# Shaping a minibinder against a phage XkdN-like protein

The target was a phage XkdN-like protein from an unclassified Lysinibacillus, and the sequence used may be just one domain of it.

Target sequence: MNDKNLDKEDLLRVEDSIIDGLLRAVESNQTETKKVTISRDGKNLFSFSVNPIPEEKYDQIQDLATKFKDNKAGIKVPVETDHPKMRAMLIYEATIKEDRVRLWDNKDYWKATNVLTGTQLIEKALRAGEKSAVVQIIDDISGYTIEAEDMLKNSSEQEEE

The binding site combined a helical surface, carrying both charged and hydrophobic side chains, with a neighbouring stretch of strands. Facing it was an 81-residue minibinder with three helices.

Starting design: GIAELRRQEAELRRFARELARNPGDRAAARRELQRLFRRFVPYFLAFYGGLTPAEAHRKRTAYRIWKRFIKLYLRLDHRIN

The predicted pose of the binder on its target:
């Protein structure tokens, strides 16, 4: 190896580039906020911004909205998911704090619509199709697309036993 | 056994890929998802419940497959419904 000092410098440059890529990925996740506008009959009604939801929180929300039945081995089998409730909970969780305060947790809106929580307000304010579209956006920015999740599971399956 | 659990998990993953590429008829997608679920759950419970304490490694492997299957099932159920 005639250029050992150059090889070392090249290796350090590559390592710095990898670290930069990791930091950019982390920053992208933290700053990948998406503005959602609710429109009906060609008119914009209101807007709010959503952040990605971490996997643990998504799973917690899904479990909270799902009825399970225990069986003899202590295995929890899902029976039914309250999809309207789950969508509202996901939208509430993904909404940035500013917009939660302004919209979903606005006590004047709670009184006007006879609700007790921001999640209940979301259920009343948004139509089923609107909630589904917003949840699709949340899933996309969170990296929970069916294709992405499936690719990761296929890789780990090759290492079993 | 474990191979059959893996085959059924792979079938659900193939369904998920097909749904993502060709969303198609929602009613047909719901029926197929429920068919896969209703086949997997009884099979898993019978297999898992029949494992002895000496088969602890197989129990852990089966449970990991169960968790992956149920997680994907719930995500698809939510997407379709």
């Amino acid at each position: 190896m005639n250029d050992k000092n150059l090889d070392k410098e090249d290796l350090l440059r590559v390592e710095d580039s990898i670290i930069d890529g990791l930091l950019r990925a982390v920053e992208s996740n933290q700053t990948e906020t998406k503005k959602v506008t609710i429109s009906r009959d060609g008119k914009n009604l209101f807007s709010f911004s959503v952040n990605p939801i971490p996997e643990e929180k998504y799973d917690q929300i899904q479990d909270l909205a799902t009825k399970f039945k225990d069986n003899k081995a202590g295995i929890k089998v899902p029976v039914e998911t309250d999809h309207p409730k789950m969508r509202a909970m996901l939208i509430y969780e993904a909404t940035i704090k500013e917009d939660r305060v302004r919209l979903w947790d606005n006590k004047d809106y709670w009184k006007a619509t006879n609700v007790l929580t921001g999640t209940q307000l979301i259920e009343k304010a948004l139509r089923a199709g609107e909630k589904s579209a917003v949840v699709q956006i949340i899933d996309d920015i969170s990296g929970y697309t069916i294709e992405a999740e499936d690719m990761l599971k296929n890789s780990s399956e090759q290492e079993e036993e | 056994g474990i191979a059959e659990l893996r085959r059924q998990e792979a079938e659900l993953r193939r369904f998920a890929r097909e749904l993502a590429r060709n969303p198609g008829d929602r009613a047909a997608a719901r029926r197929e998802l429920q068919r896969l679920f209703r086949r997997f759950v009884p099979y898993f419970l019978a297999f898992y419940g029949g494992l002895t304490p000496a088969e602890a490694h197989r129990k852990r492997t089966a449970y990991r497959i169960w968790k992956r299957f149920i997680k994907l099932y719930l995500r698809l159920d939510h997407r379709i419904n």

Every structure and outcome here was computed, and none comes from a binding measurement. Each round applied one or more substitutions to the best design so far and was compared with that design.

1. The first substitution was R79T, in the binder's third helix, where the arginine formed a salt bridge with target D139 and lay against target I146. The variant ranked about the same and was not kept. Threonine made no lasting contact, while binder I2 picked up target E160. The salt bridge therefore appeared to be dispensable.

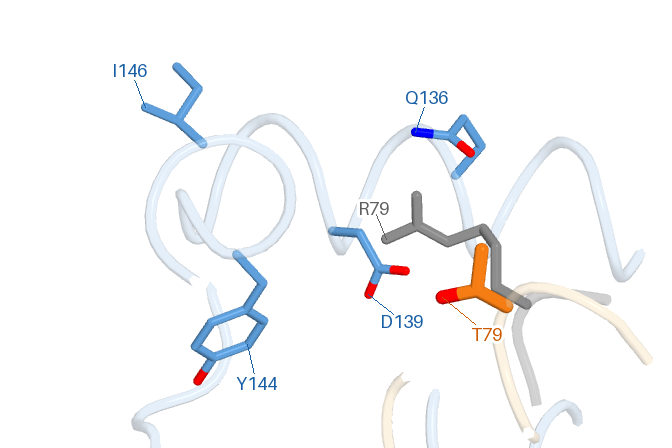
R79T near target D139 and I146, with the old side chain in gray, the new one in orange and target residues in blue. These views use one predicted model apiece and draw its polar contacts as dashes; some don't hold up in repeat predictions, and the text doesn't count them.

2. Next came E9N+R79A+N81L. Binder E9, in the first helix, sat near the like-charged target E157, and R79 reached target D139 and I146. The terminal N81 touched target H83 and had a backbone hydrogen bond with target R87. This combination was predicted to bind worse and was dropped. N9 made no contact, A79 only grazed I146, and L81 kept H83 but lost the hydrogen bond. Binder L74 also stopped resting against target Q62. Since R79 had looked expendable, N81L is a plausible culprit, though it was not tested alone.

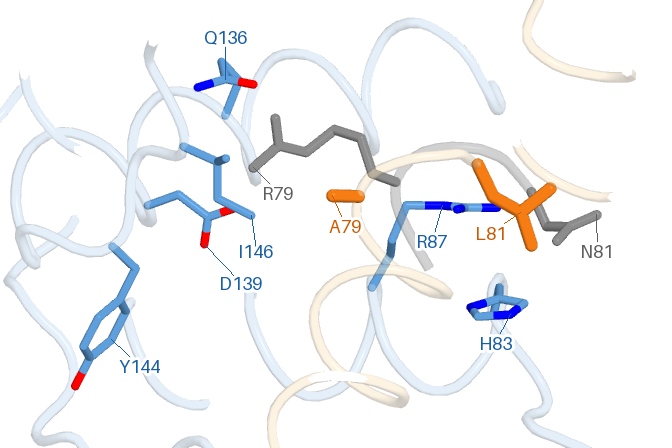
R79A and N81L with target H83, R87, D139 and I146.

3. D77W replaced a third-helix aspartate that touched and hydrogen-bonded to target H83. The design ranked lower and was set aside. Tryptophan kept both interactions, and binder R64 gained a salt bridge with target E159. However, binder L74 lost its backbone hydrogen bond to target Q62, binder Y73 left target P78, and binder R79 left target I146. The bulky ring may have unsettled the helix around it.

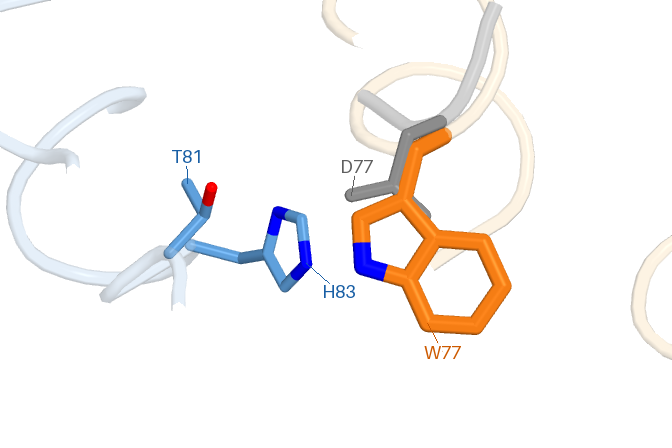
D77W beside target T81 and H83.

4. R75F removed a third-helix arginine that formed salt bridges with target D59 and E149. Predicted to bind better, this became the best design so far. The phenylalanine settled against target Y144, T145 and I146. Binder H78 gained a hydrogen bond to target D139, and binder A3 and A20 reached target E161 and I146, respectively, although binder R79 lost I146. Covering nonpolar surface may have outweighed the salt bridges, which often contribute little when exposed to water.

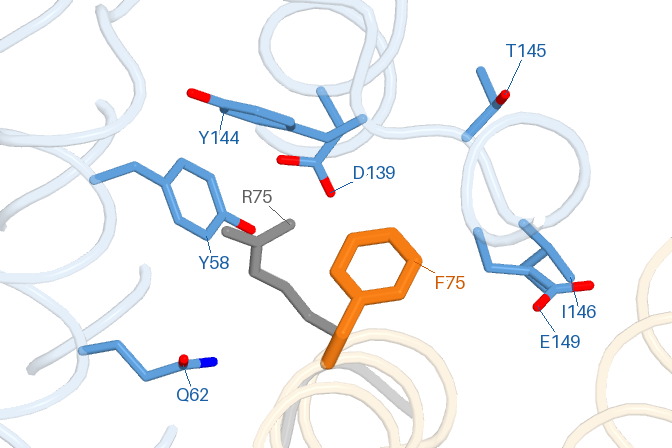
R75F with target Y58, Y144, T145, I146 and E149.

5. In I2R+A20G+R68A, the binder's first-helix I2 and A20 had touched target E161 and I146, respectively. Its third-helix R68 had rested on target S156 and paired with target E159. The ranking hardly moved, so the R75F design stayed. R2 still met E161, G20 only brushed I146, and A68 made a backbone hydrogen bond with target K153. These contacts, mostly with the target's tail, seemed interchangeable.

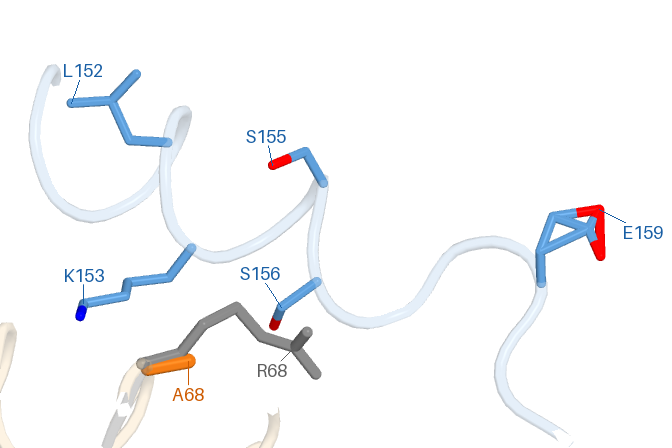
R68A near target K153, S156 and E159.

6. A54G+F75R+H78F changed a binder loop alanine with no target contact, reversed the substitution lying against target Y144, T145 and I146, and replaced a third-helix histidine. That histidine had hydrogen-bonded to target Y58 and D139 and touched target M86. The result ranked higher, and all three substitutions were carried forward. F78 nestled among target H83, M86, R87, L90 and V135. R75 lay along target Y58 and regained its salt bridge with target D59, while G54 stayed clear of the target. The likeliest explanation is that this largely hydrophobic pocket suited a nonpolar ring better than histidine, but H78F was never isolated.

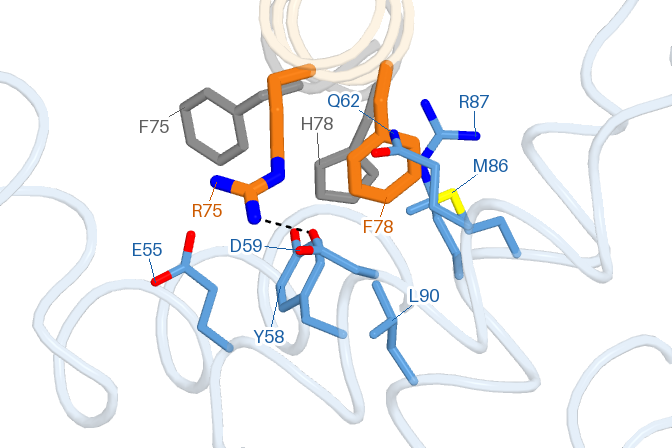
H78F and F75R with target Y58, D59, M86, R87 and L90.

7. R13L+F47L+Y63E made a substitution in each binder helix. R13 and F47 had no persistent target contact at this stage, whereas Y63 leaned on target I75. Predicted binding was essentially unchanged, and the variant was not adopted. L13 found target A148 and M151, L47 touched nothing on the target, and E63 let go of I75. Either the gain offset the loss or neither mattered much.

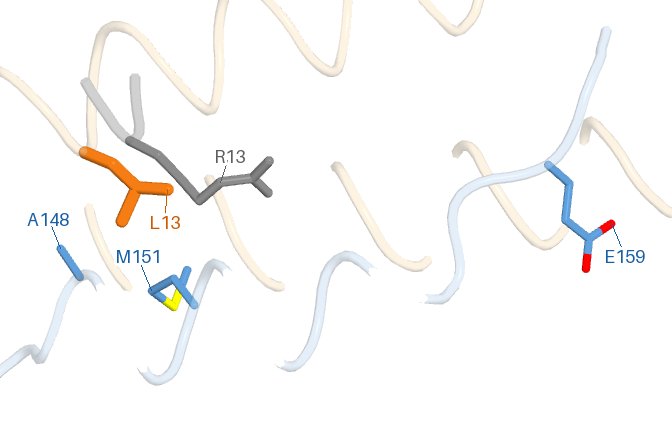
R13L near target A148 and M151.

8. F44V+K71N+L74S shortened three binder side chains. F44, in the second helix, rested on target I75. In the third, K71 formed salt bridges with target E55 and D59, and L74 lay against target Q62 and P78, with a backbone hydrogen bond to Q62. The variant ranked far lower and was discarded. V44 and N71 lost their contacts, S74 scarcely reached Q62, and the binder shifted on the target. Binder R75 also lost its salt bridge with D59. Removing nonpolar bulk and charge pairing together probably loosened the interface, though the blame cannot be divided.

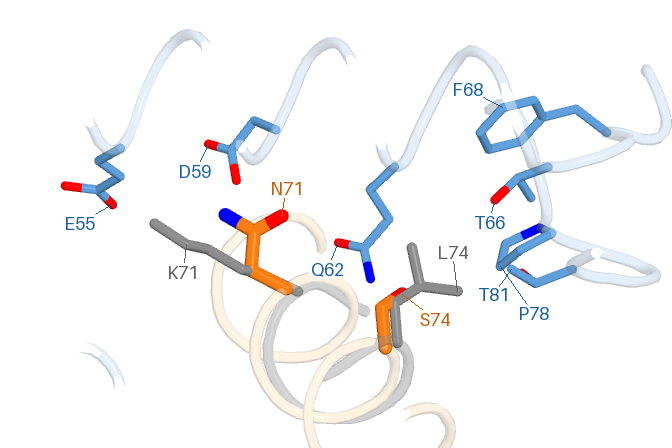
L74S and K71N with target E55, D59, Q62 and P78.

9. R38D+G50A+W66Y altered two second-helix binder residues that made no target contact, plus a third-helix tryptophan covering target I75 and V77. It ranked level with the best design so far, which was retained. D38 and A50 remained away from the target. Y66 kept I75 and traded V77 for a hydrogen bond to the backbone of target K76, suggesting that either aromatic residue could serve. New binder contacts with target E159 and E161 brought no evident benefit.

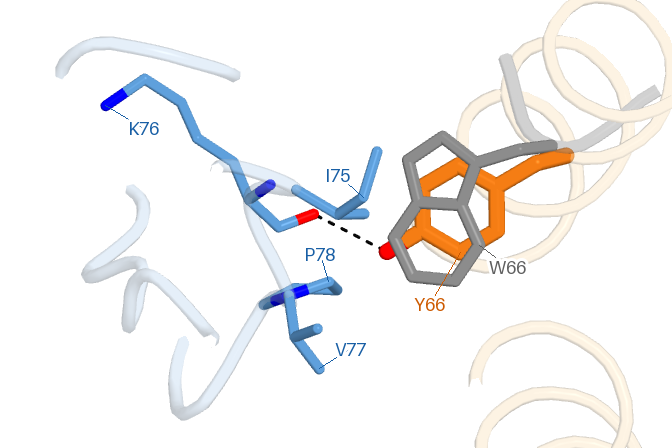
W66Y against target I75, K76 and V77.

10. A20V enlarged a first-helix alanine that by now had no stable contact with the target. It was predicted to bind about equally well and was not kept. Valine reached target I146 and E147, but this patch was probably too peripheral to add much.

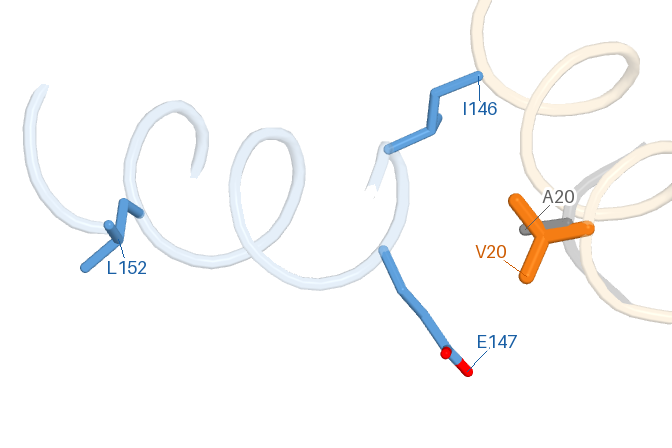
A20V near target I146 and E147.

11. R6K swapped one positive side chain for another in the binder's first helix, where arginine had only skimmed target E159 and E161. The ranking held steady, and R6 stayed. Lysine made no lasting contact, so that faint interaction with the acidic tail seemed to count for little.

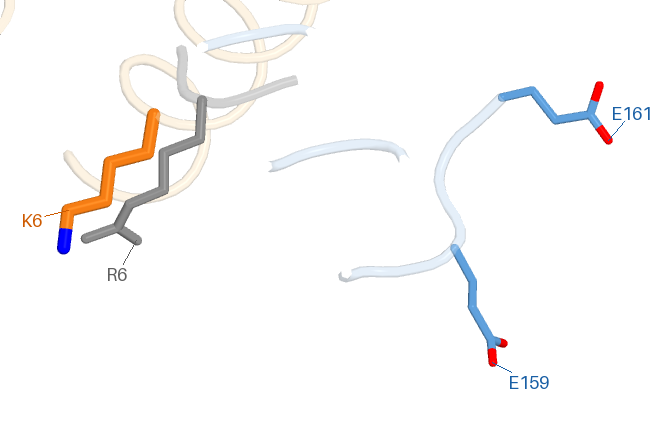
R6K near target E159 and E161.

12. F44Q put a polar side chain in place of the second-helix phenylalanine resting on target I75. The variant ranked neither higher nor lower and went no further. Glutamine still lay against I75, which valine had failed to do in round 8, so reach may matter more here than an aromatic ring. Binder L45 gained target V77 and binder R79 paired with target E149, while binder Y73 lost target P78.

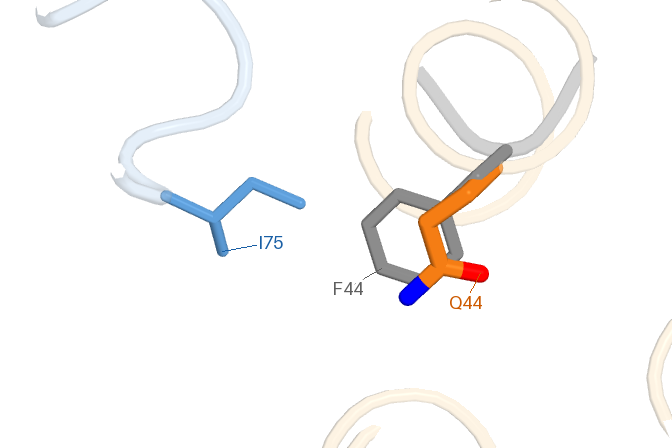
F44Q beside target I75.

13. R79L revisited the binder's arginine, which now made only glancing contact with target D139 and Y144. Predicted binding stayed about the same, and the substitution was left out. Leucine rested on target I146, and further binder contacts appeared with target E159 and E161. As with threonine in round 1, the position looked tolerant.

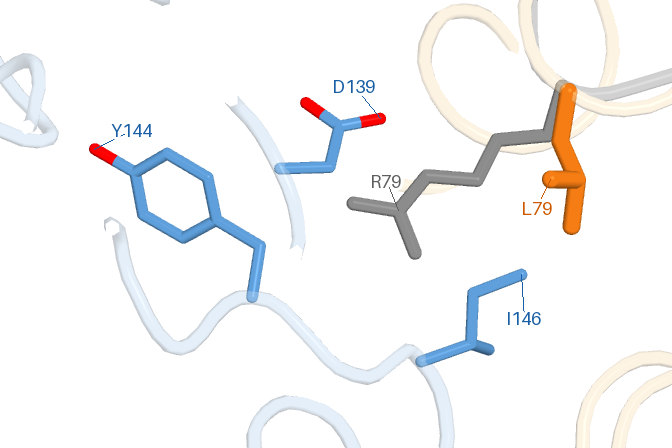
R79L with target D139, Y144 and I146.

14. R6M+Y48V+I70W involved the binder's R6, loosely near target E159 and E161; its second-helix Y48, against target A73 and I75; and its third-helix I70, against target P78. This variant was predicted to bind far worse and was rejected. M6 touched E159 and W70 met target F68 as well as P78, but V48 had almost no hold on I75. Binder V41 and Y73 also lost target V77 and P78, respectively. A gap at position 48, crowding at position 70, or both could have spoiled the fit along the strand.

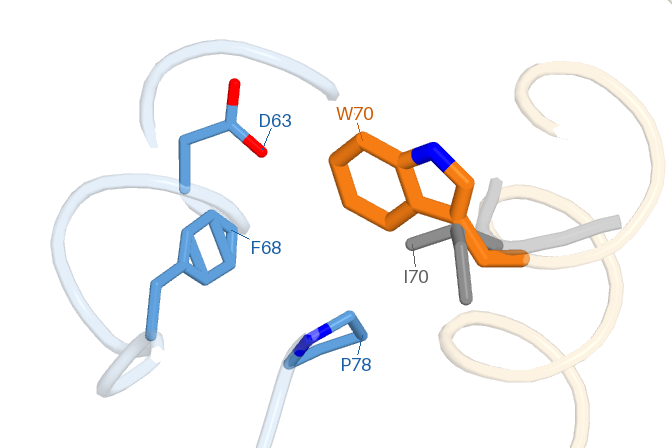
I70W with target F68 and P78.

15. R64Q+D77P+R79F fell entirely in the binder's third helix. R64 had no regular target contact, D77 hydrogen-bonded to target H83, and R79 grazed target D139 and Y144. The design ranked far lower and was not carried forward. Q64 stayed out of contact, F79 touched target I146, and P77 met H83 without the hydrogen bond. Binder L74 lost target Q62 altogether, and binder Y73 lost target P78. Proline cannot donate a helical backbone hydrogen bond and may have distorted this segment, although it was not tried alone.

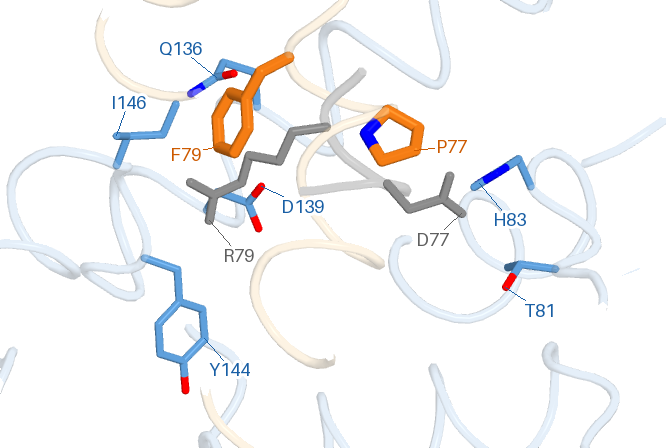
R79F and D77P with target H83, D139, Y144 and I146.

16. F37M+L74Y+N81D changed the binder's second-helix F37, which rested on target P78; L74, which met target Q62 and P78; and N81, which engaged target H83 and R87. Binding was predicted to be far worse, and the variant was dropped. It could not be placed reliably on the target, so no new contacts explain the result. Tyrosine may have been too large for the leucine's space, but the other substitutions could also be responsible.

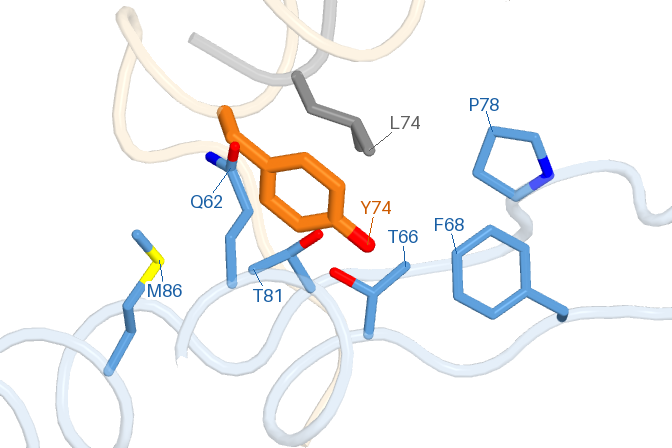
L74Y, with the variant laid onto the earlier design's pose, among target Q62, T66, F68 and P78.

The best design overall came from round 6. It ranked far higher than the start and had a confidently predicted interface. Because R75F had been reversed, it differed from the start only by A54G+H78F.

Final design: GIAELRRQEAELRRFARELARNPGDRAAARRELQRLFRRFVPYFLAFYGGLTPGEAHRKRTAYRIWKRFIKLYLRLDFRIN

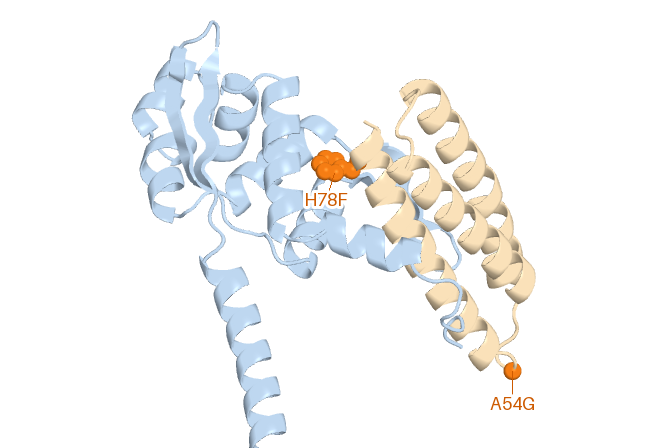
The whole final complex, with the target in pale blue, the binder in pale orange and side chains that differ from the start as orange spheres.

For this target, the predictions favor a hydrophobic ring at binder position 78, in the pocket formed by target H83, M86, R87, L90 and V135. They also favor well-fitted, largely nonpolar cover over target I75, V77 and P78, supplied by binder F37, V41, F44, L45, Y48, Y63, W66, I70, Y73 and L74. That cover had some slack, since glutamine at 44, glutamate at 63 and tyrosine at 66 appeared in variants that held their rank.

On the target's helices, the favored arrangement had binder K71 pairing with target E55 and D59, L74 against target Q62, a small hydrogen-bonding D77 at target H83, and N81 by target H83 and R87. Binder position 75 could use arginine toward target D59, or phenylalanine toward target Y144 to I146, which ranked higher when H78 was present.

The predictions argue against tryptophan at binder position 77. More tentatively, since these came in combinations, they disfavor proline there, much smaller or larger residues at 74, losing the charge at 71, shrinking 48, enlarging 70 and replacing N81. Changes at 79 and extra contacts with the target's acidic tail offered no predicted gain.